Reading a nanobody interface on a putative quinol monooxygenase

A glutamate projects from a helix of our target, a putative quinol monooxygenase from Flavobacterium, placing a negative charge among several nonpolar side chains. What should a nanobody offer such a surface? All structures and binding effects here are computed estimates, and confirming them would take experiments.

Target, possibly one domain of the protein: MITVTGTFTVKKNKIEEFQTGTLELQNASLNTDKGCIEYKFHQQQDAPENFFVYEIWDEMASLELHGASQHFNKFSKLLEGNLDKELDIRIYNTI

Starting nanobody: DVQLQASGGGSVQAGGSLRLSCVASQNIDDNWVLGWYRQVPGSQRERVALILPWAILYAGSVEGRFTISRDNAKNSIYLQMNNLKPEDSAVYYCRAVKSEIYWGQGTQVTVSS

Structure prediction before any mutation:
């Protein structure tokens, strides 16, 4: 099993758009992506421009197919030009 | 159906460089997930480098030495390998993902001490 974490900081005037976009990505991933076990976005309590995503996949191939999906593409276009800090993604083998 | 043709392998001394190329038979765009994997006899294929639409990931053993890139106009994926070590010797496979997973045929890289 593979665990993925992602953190990103959005422009403050884009917070509501990202709240909607992250929930759309989360729901599409859970409902349509084979091998998606967990997919959950979070916002930092005292800095809502900061988002965190926690994902669990059955195997690496499932994560790659997710990355090529239409719902991921839509979200990736939302990211372009709207981040204040570099995106940080980490991939772990689940113990 | 997508065909991937990998090339650019060969023999090189430790510390040397090689550039691998992979040409796709169909147009690839930014929506494709692209990568390079490698395999030594008796082991499973391991990920070397991966291009996601907004991130590039490297195996820890190659970070700082290898660079994956793409040229959509040429339907090509590249792996620049610098400061090669004997443990980098393997068959290297390109991989492309959209609705399905496609593999190249592989190209042999041999690094001598």
């Amino acid at each position: 099993m593979i665990t993925v974490t992602g953190t990103f900081t959005v422009k403050k005037n884009k917070i509501e758009e990202f709240q909607t976009g992250t929930l759309e990505l989360q729901n599409a991933s859970l409902n349509t992506d084979k091998g998606c076990i967990e997919y959950k976005f979070h916002q930092q309590q005292d800095a809502p421009e900061n988002f965190f995503v926690y994902e669990i996949w059955d195997e690496m191939a499932s994560l790659e197919l997710h990355g090529a999906s239409q719902h991921f593409n839509k979200f990736s276009k939302l990211l372009e030009g709207n981040l204040d800090k570099e995106l940080d993604i980490r991939i772990y083998n689940t113990i | 159906d997508v065909q991937l043709q990998a090339s650019g392998g060969g023999s090189v001394q430790a510390g040397g460089s090689l550039r691998l190329s992979c040409v796709a038979s169909q147009n690839i765009d930014d929506n494709w997930v692209l990568g390079w994997y490698r395999q030594v006899p008796g082991s499973q294929r391991e990920r070397v480098a991966l291009i996601l639409p907004w991130a590039i990931l490297y195996a820890g053993s190659v970070e700082g030495r290898f660079t994956i890139s793409r040229d959509n106009a040429k339907n090509s994926i590249y792996l620049q390998m610098n400061n090669l070590k004997p443990e980098d010797s393997a068959v290297y496979y390109c991989r492309a993902v959209k609705s399905e997973i496609y593999w190249g045929q592989g190209t042999q890289v041999t690094v001598s001490s």

Numbering is sequential along each chain, with no antibody scheme applied. The glutamate is target E64, initially met by binder Y37 through a hydrogen bond and binder R95 through a salt bridge. Every edit changes the binder, and each design is compared with the template, the best design so far.

1. What does N31→Y do in CDR1? Prediction: computed binding is essentially unchanged. N31 rests against target N73, while the longer tyrosine also reaches target K77 and hydrogen bonds to target E80. Extra contacts need not bring a net gain, and the template keeps N31.

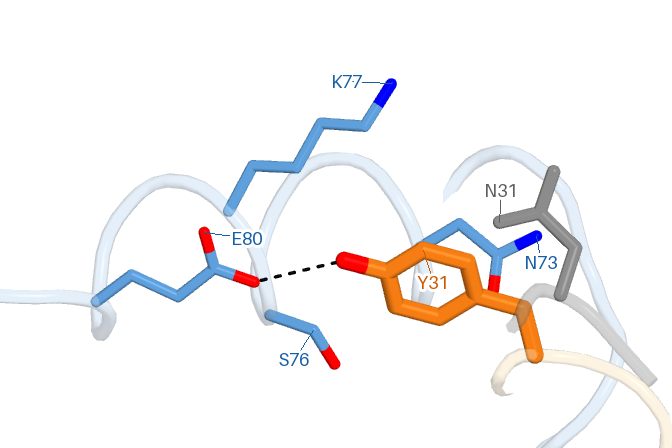
N31→Y beside target N73, S76, K77 and E80, with the old side chain gray, the new one orange and target residues blue. The close-ups each come from a single predicted structure, whose polar contacts are dashed; the text follows the consensus of the predictions, so the two can differ.

2. How about L50→Y + P53→I in CDR2 + S99→Y in CDR3? Prediction: the design ranks worse. In the template, L50 lies against target E64, P53 meets target F72 and S99 grazes target L65. The variant cannot be placed reliably, so the added bulk is only a suspect. All three edits are dropped.

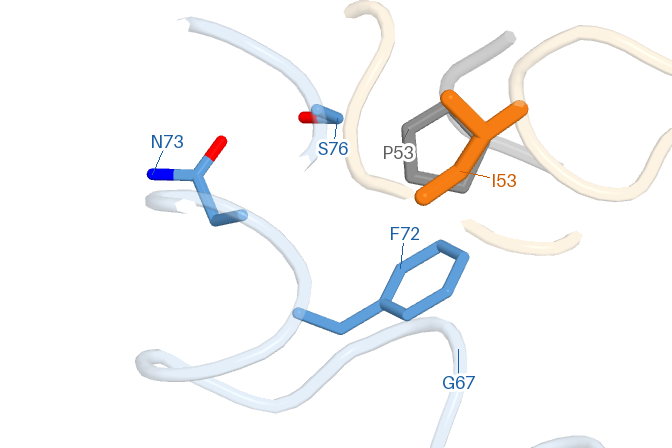
P53→I with target G67, F72, N73 and S76.

3. Does R95→K, exchanging one positive residue for another in CDR3, matter? Prediction: the edit is computed to be favorable. Lysine keeps the salt bridge to target E64, while binder R47 loses touch with target M60. Its compact charged tip may fit better than arginine's broad one, though the contacts do not show why. K95 enters the template.

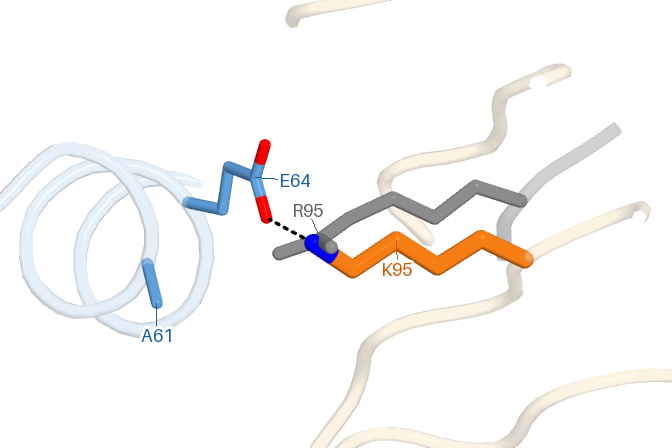
R95→K with target A61 and E64.

4. What follows from L57→P in CDR2? Prediction: computed binding goes down. Leucine brushes target M60 and I91, whereas proline settles against I91 and binder L50 picks up M60. These contacts do not explain the decline, but proline's restricted backbone may suit this version of the loop poorly. L57 stays.

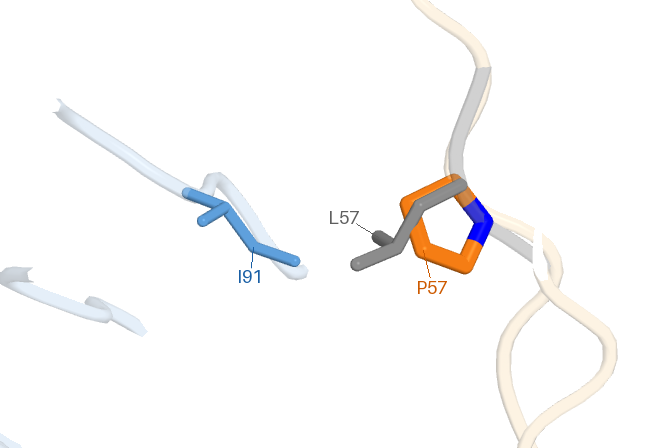
L57→P near target I91, with the old binder overlaid on the new pose.

5. Now take V33→N in CDR1 + P53→R + W54→F in CDR2: what happens? Prediction: the calculation strongly disfavors the design. V33 normally covers target E64, G67 and A68, P53 meets target G67 and F72, and W54 spans target L63, G67, F72 and I89. The variant has no dependable pose. Polar groups may disrupt this packing, but no single edit can be blamed, and none is kept.

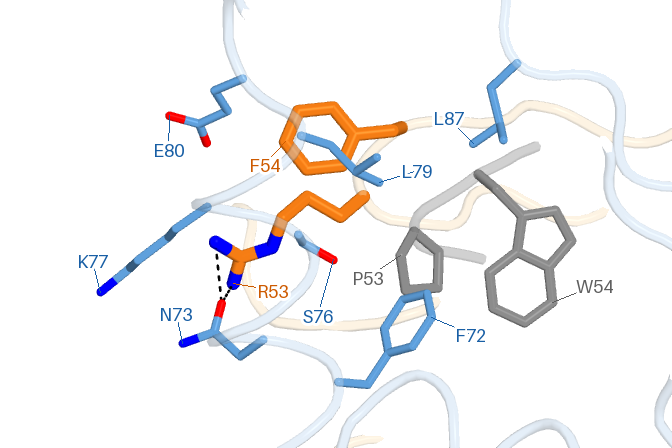
W54→F + P53→R with target F72, N73, S76, K77, L79, E80 and L87.

6. What if CDR2 receives L50→I + P53→H + W54→L? Prediction: the design ranks better. Where proline only packed, H53 hydrogen bonds to target N73 and the backbone of G67, while lying against F72, N73 and S76. L54 leaves tryptophan's patch for target L79 and E80, and I50 only skims target M60 and E64. Binder L52 gains target G67 and F72, and binder L57 gains target I89. The loop appears to reseat itself with polar partners for the helix, and all three edits join the template together.

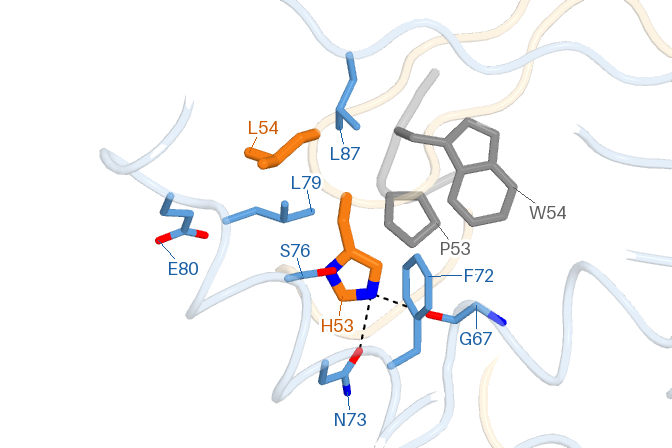
W54→L + P53→H with target G67, F72, N73, S76, L79, E80 and L87.

7. What does E100→L, removing a CDR3 charge, achieve? Prediction: the ranking hardly moves. Glutamate makes only glancing contact with target L65, and leucine finds no lasting partner. The position seems too peripheral to matter much, so E100 remains.

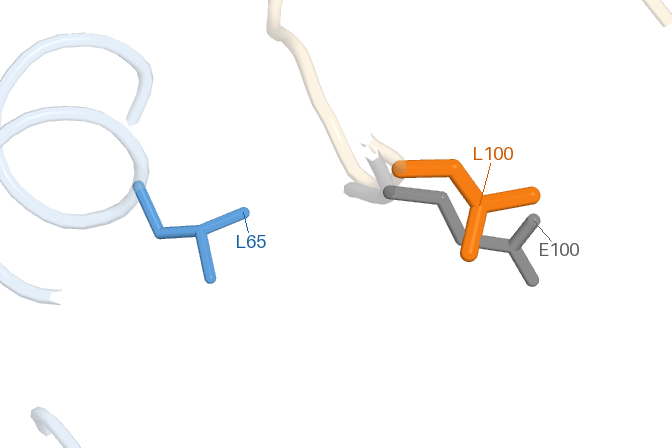
E100→L beside target L65.

8. Next door, how does I101→Y fare? Prediction: the calculation disfavors it. Both side chains lie against target A61 and L65, so the contacts alone give no explanation. This small nonpolar patch may suit an aliphatic group better than a broad ring with a hydroxyl. The template keeps I101.

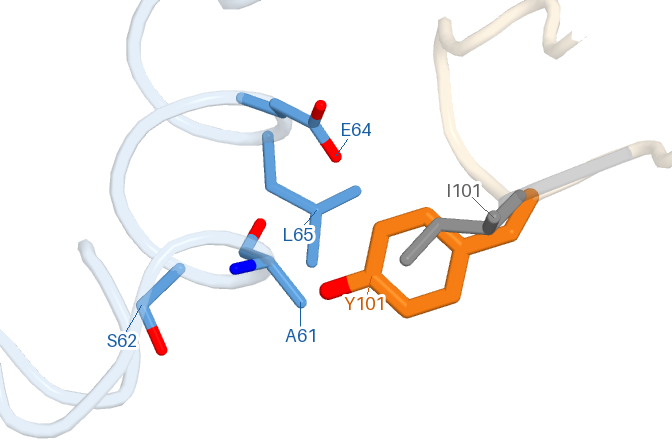
I101→Y with target A61, S62, E64 and L65.

9. And the smaller I101→T? Prediction: computed binding goes down. Threonine is branched like isoleucine but shorter and more polar, and it has no stable hold on target A61 or L65. Together with the tyrosine result, this suggests a need for a medium-sized hydrophobic residue. I101 stays.

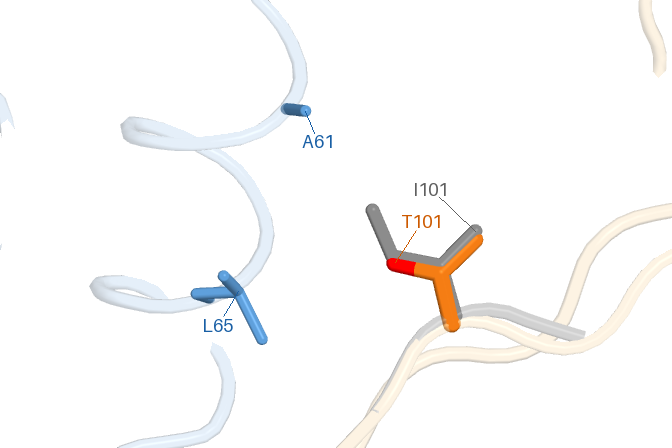
I101→T with target A61 and L65.

10. What comes of L54→Y + A55→V in CDR2 + V97→F in CDR3? Prediction: the design ranks far worse. In the template, L54 meets target L79 and E80, A55 grazes target I89, and V97 touches target E64 and L65. Each replacement is larger, so crowding is plausible, but without a trustworthy pose we cannot locate it. The template is unchanged.

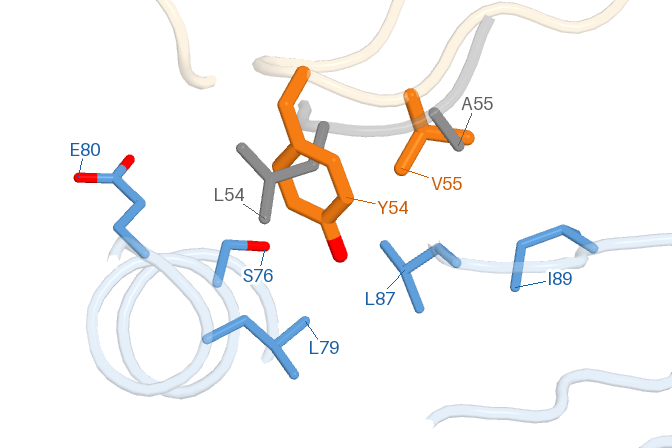
L54→Y + A55→V overlaid on the earlier design's pose, with target S76, L79, E80, L87 and I89.

11. What happens when H53→P restores the original residue? Prediction: the reversal is computed to be unfavorable. Proline touches target G67 and F72 but cannot donate histidine's hydrogen bonds to G67 and N73. Nearby packing shifts too, with binder L52 leaving target G67 and F72, and binder L54 trading target E80 for F72. This single edit isolates a benefit of histidine over proline, and H53 is retained.

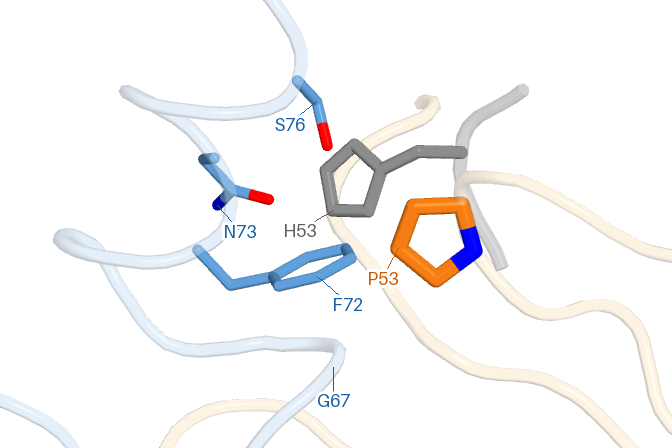
H53→P with target G67, F72, N73 and S76.

12. Where does V33→E in CDR1 + L54→H + L57→K in CDR2 lead? Prediction: computed binding falls sharply. Three hydrophobic residues turn polar or charged, including L54 on target L79 and E80, and L57 on target I89 and I91. V33 sits against target E64, which might repel another glutamate. With no credible pose and three simultaneous edits, that remains a guess, and none carries forward.

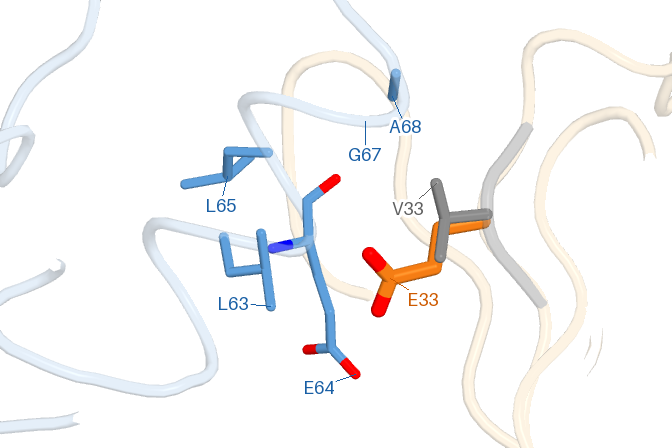
V33→E overlaid on the earlier design's pose, with target L63, E64, L65, G67 and A68.

13. What about three aromatic edits, H53→F + L54→F + I101→Y? Prediction: the combination is computed to be highly unfavorable. F53 lies on target S76 and E80 without histidine's hydrogen bonds, F54 shifts to target S76, L79 and L87, and Y101 still meets target A61 and L65. Y101 is already disfavored alone, and the lost hydrogen bonds may add to the cost. The template stands.

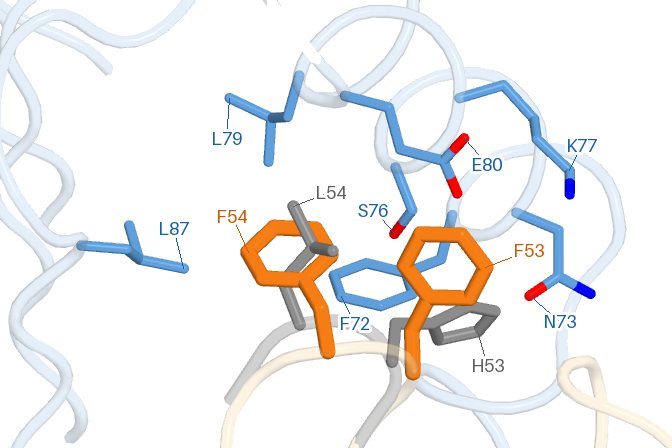
H53→F + L54→F with target F72, N73, S76, K77, L79, E80 and L87.

14. How does H53→S compare? Prediction: the two designs rank about level. Serine gives up the ring's packing and the bond to target G67, but hydrogen bonds to target N73 and S76. Binder L54 gains target S76 as binder L52 loses target G67. Given the proline result, hydrogen bonding seems to matter more here than size. H53 stays.

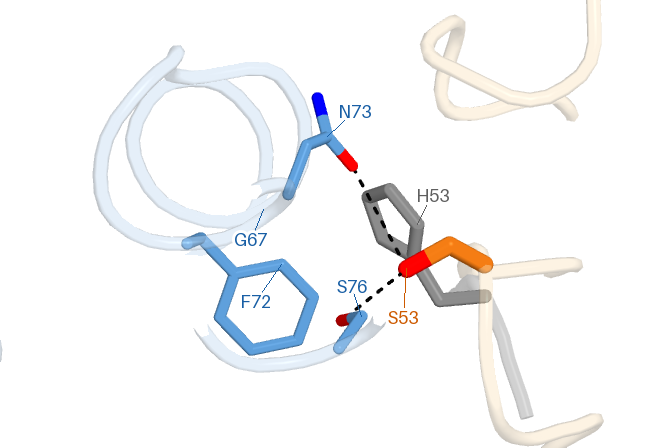
H53→S with target G67, F72, N73 and S76.

15. What does one more carbon do in V33→I? Prediction: predicted affinity decreases. Isoleucine covers the same target E64, G67 and A68, yet binder N31 loses a hydrogen bond to target N73, and binder L52 leaves target G67 and F72. So close to the helix, extra bulk may push neighboring residues away. V33 is kept.

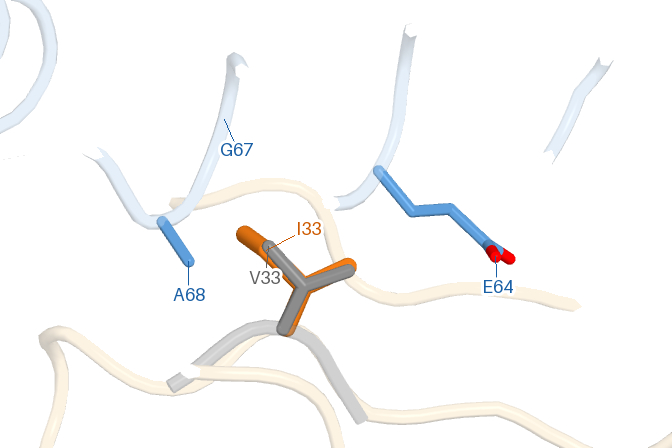
V33→I with target E64, G67 and A68.

16. What does L57→P do on the present template? Prediction: this time, computed binding goes up. Leucine touches target I89 and I91, and proline keeps only I91. Binder R47 now reaches target I91 too, while binder L52 releases target G67 and F72. The edit disfavored in design 4 now sits in a remodelled CDR2, whose shape proline may stabilize. P57 enters the template.

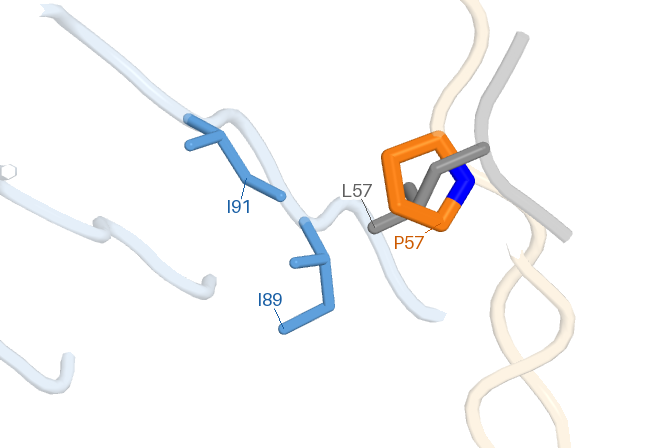
L57→P with target I89 and I91.

17. And a proline nearby, A55→P? Prediction: the design ranks much worse. Alanine fits against target L87 and I89, but proline holds only L87. Binder H53 loses target F72 and its bond to the G67 backbone, and binder R47 loses target I91. New contacts from binder L52 and L54 apparently cannot compensate for what may be a distorted loop. A55 remains.

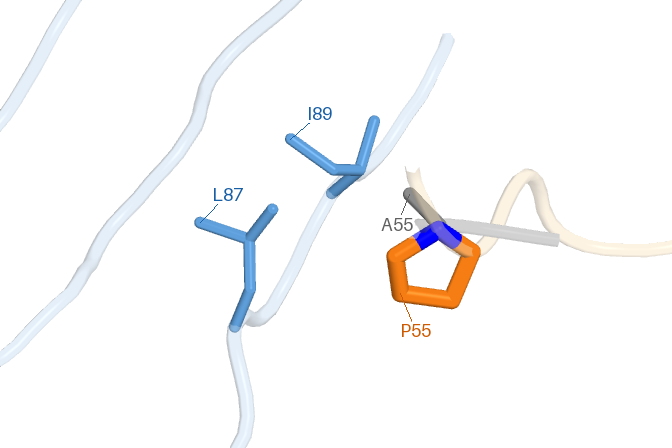
A55→P with target L87 and I89.

18. What is the effect of trimming CDR3 with V97→A? Prediction: predicted affinity stays about the same. Alanine keeps valine's contact with target E64 and loses target L65, which suggests that this second contact contributes little. The template retains V97.

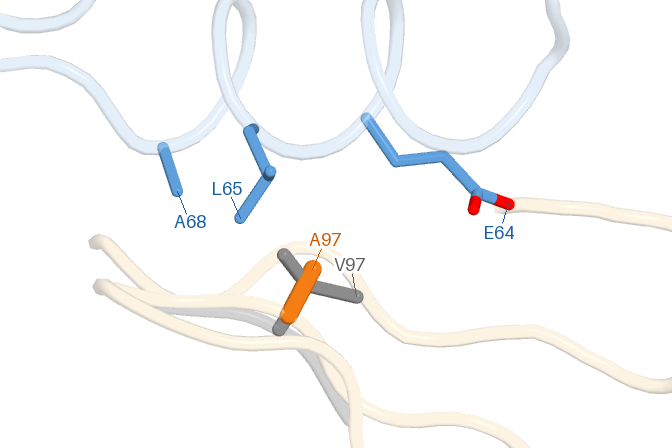
V97→A with target E64, L65 and A68.

19. And trimming CDR2 with L54→V? Prediction: the edit is heavily disfavored by the calculation. Valine touches target L87 in place of L79 and E80, and binder H53 loses its hydrogen bond to the target G67 backbone. Leucine's reach probably helps seat the loop, so L54 stays.

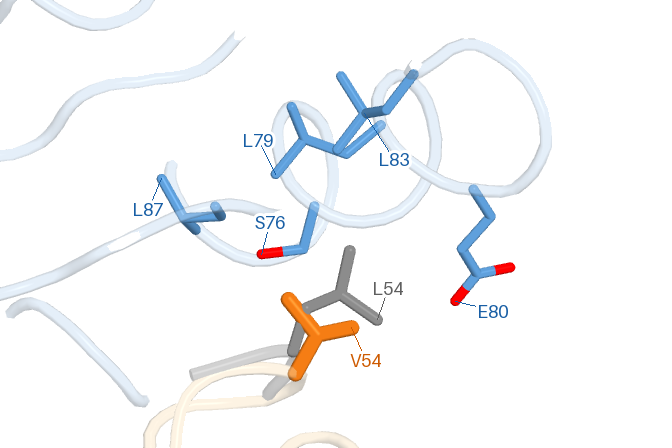
L54→V with target S76, L79, E80, L83 and L87.

The best design overall is design 16, carrying L50→I + P53→H + W54→L + L57→P + R95→K. It ranks far better than the start, and its interface is modelled with confidence.

Final nanobody: DVQLQASGGGSVQAGGSLRLSCVASQNIDDNWVLGWYRQVPGSQRERVAIILHLAIPYAGSVEGRFTISRDNAKNSIYLQMNNLKPEDSAVYYCKAVKSEIYWGQGTQVTVSS

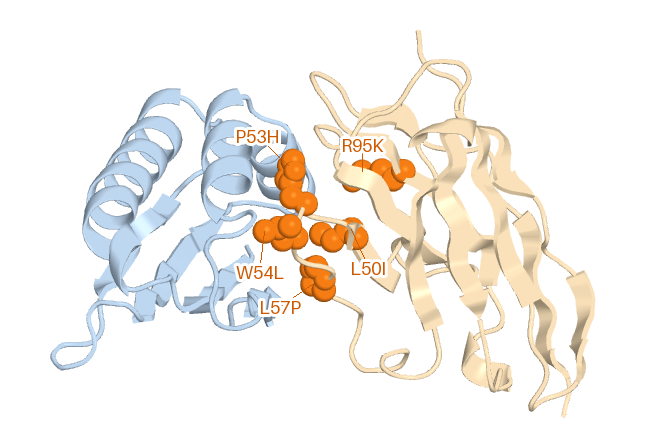
The whole final complex, with the target pale blue, the binder pale orange and side chains that differ from the start as orange spheres.

So what does this target want? At target E64, the predictions favor a salt bridge from binder K95, alongside the hydrogen bond from binder Y37. They favor compact V33 against target G67 and A68, and aliphatic I101 on target A61 and L65. In CDR2 they favor a hydrogen-bonding residue at 53, histidine or serine, facing target N73, and leucine at 54 reaching target L79 and E80. Small A55 suits target L87 and I89, while P57 on target I91 is favored only with the remodelled loop.

Binder positions 31, 97 and 100 tolerate the single edits tried. The predictions argue against isoleucine at 33, proline at 53 or 55, valine at 54, and tyrosine or threonine at 101, and they caution against introducing several bulky or charged side chains at once.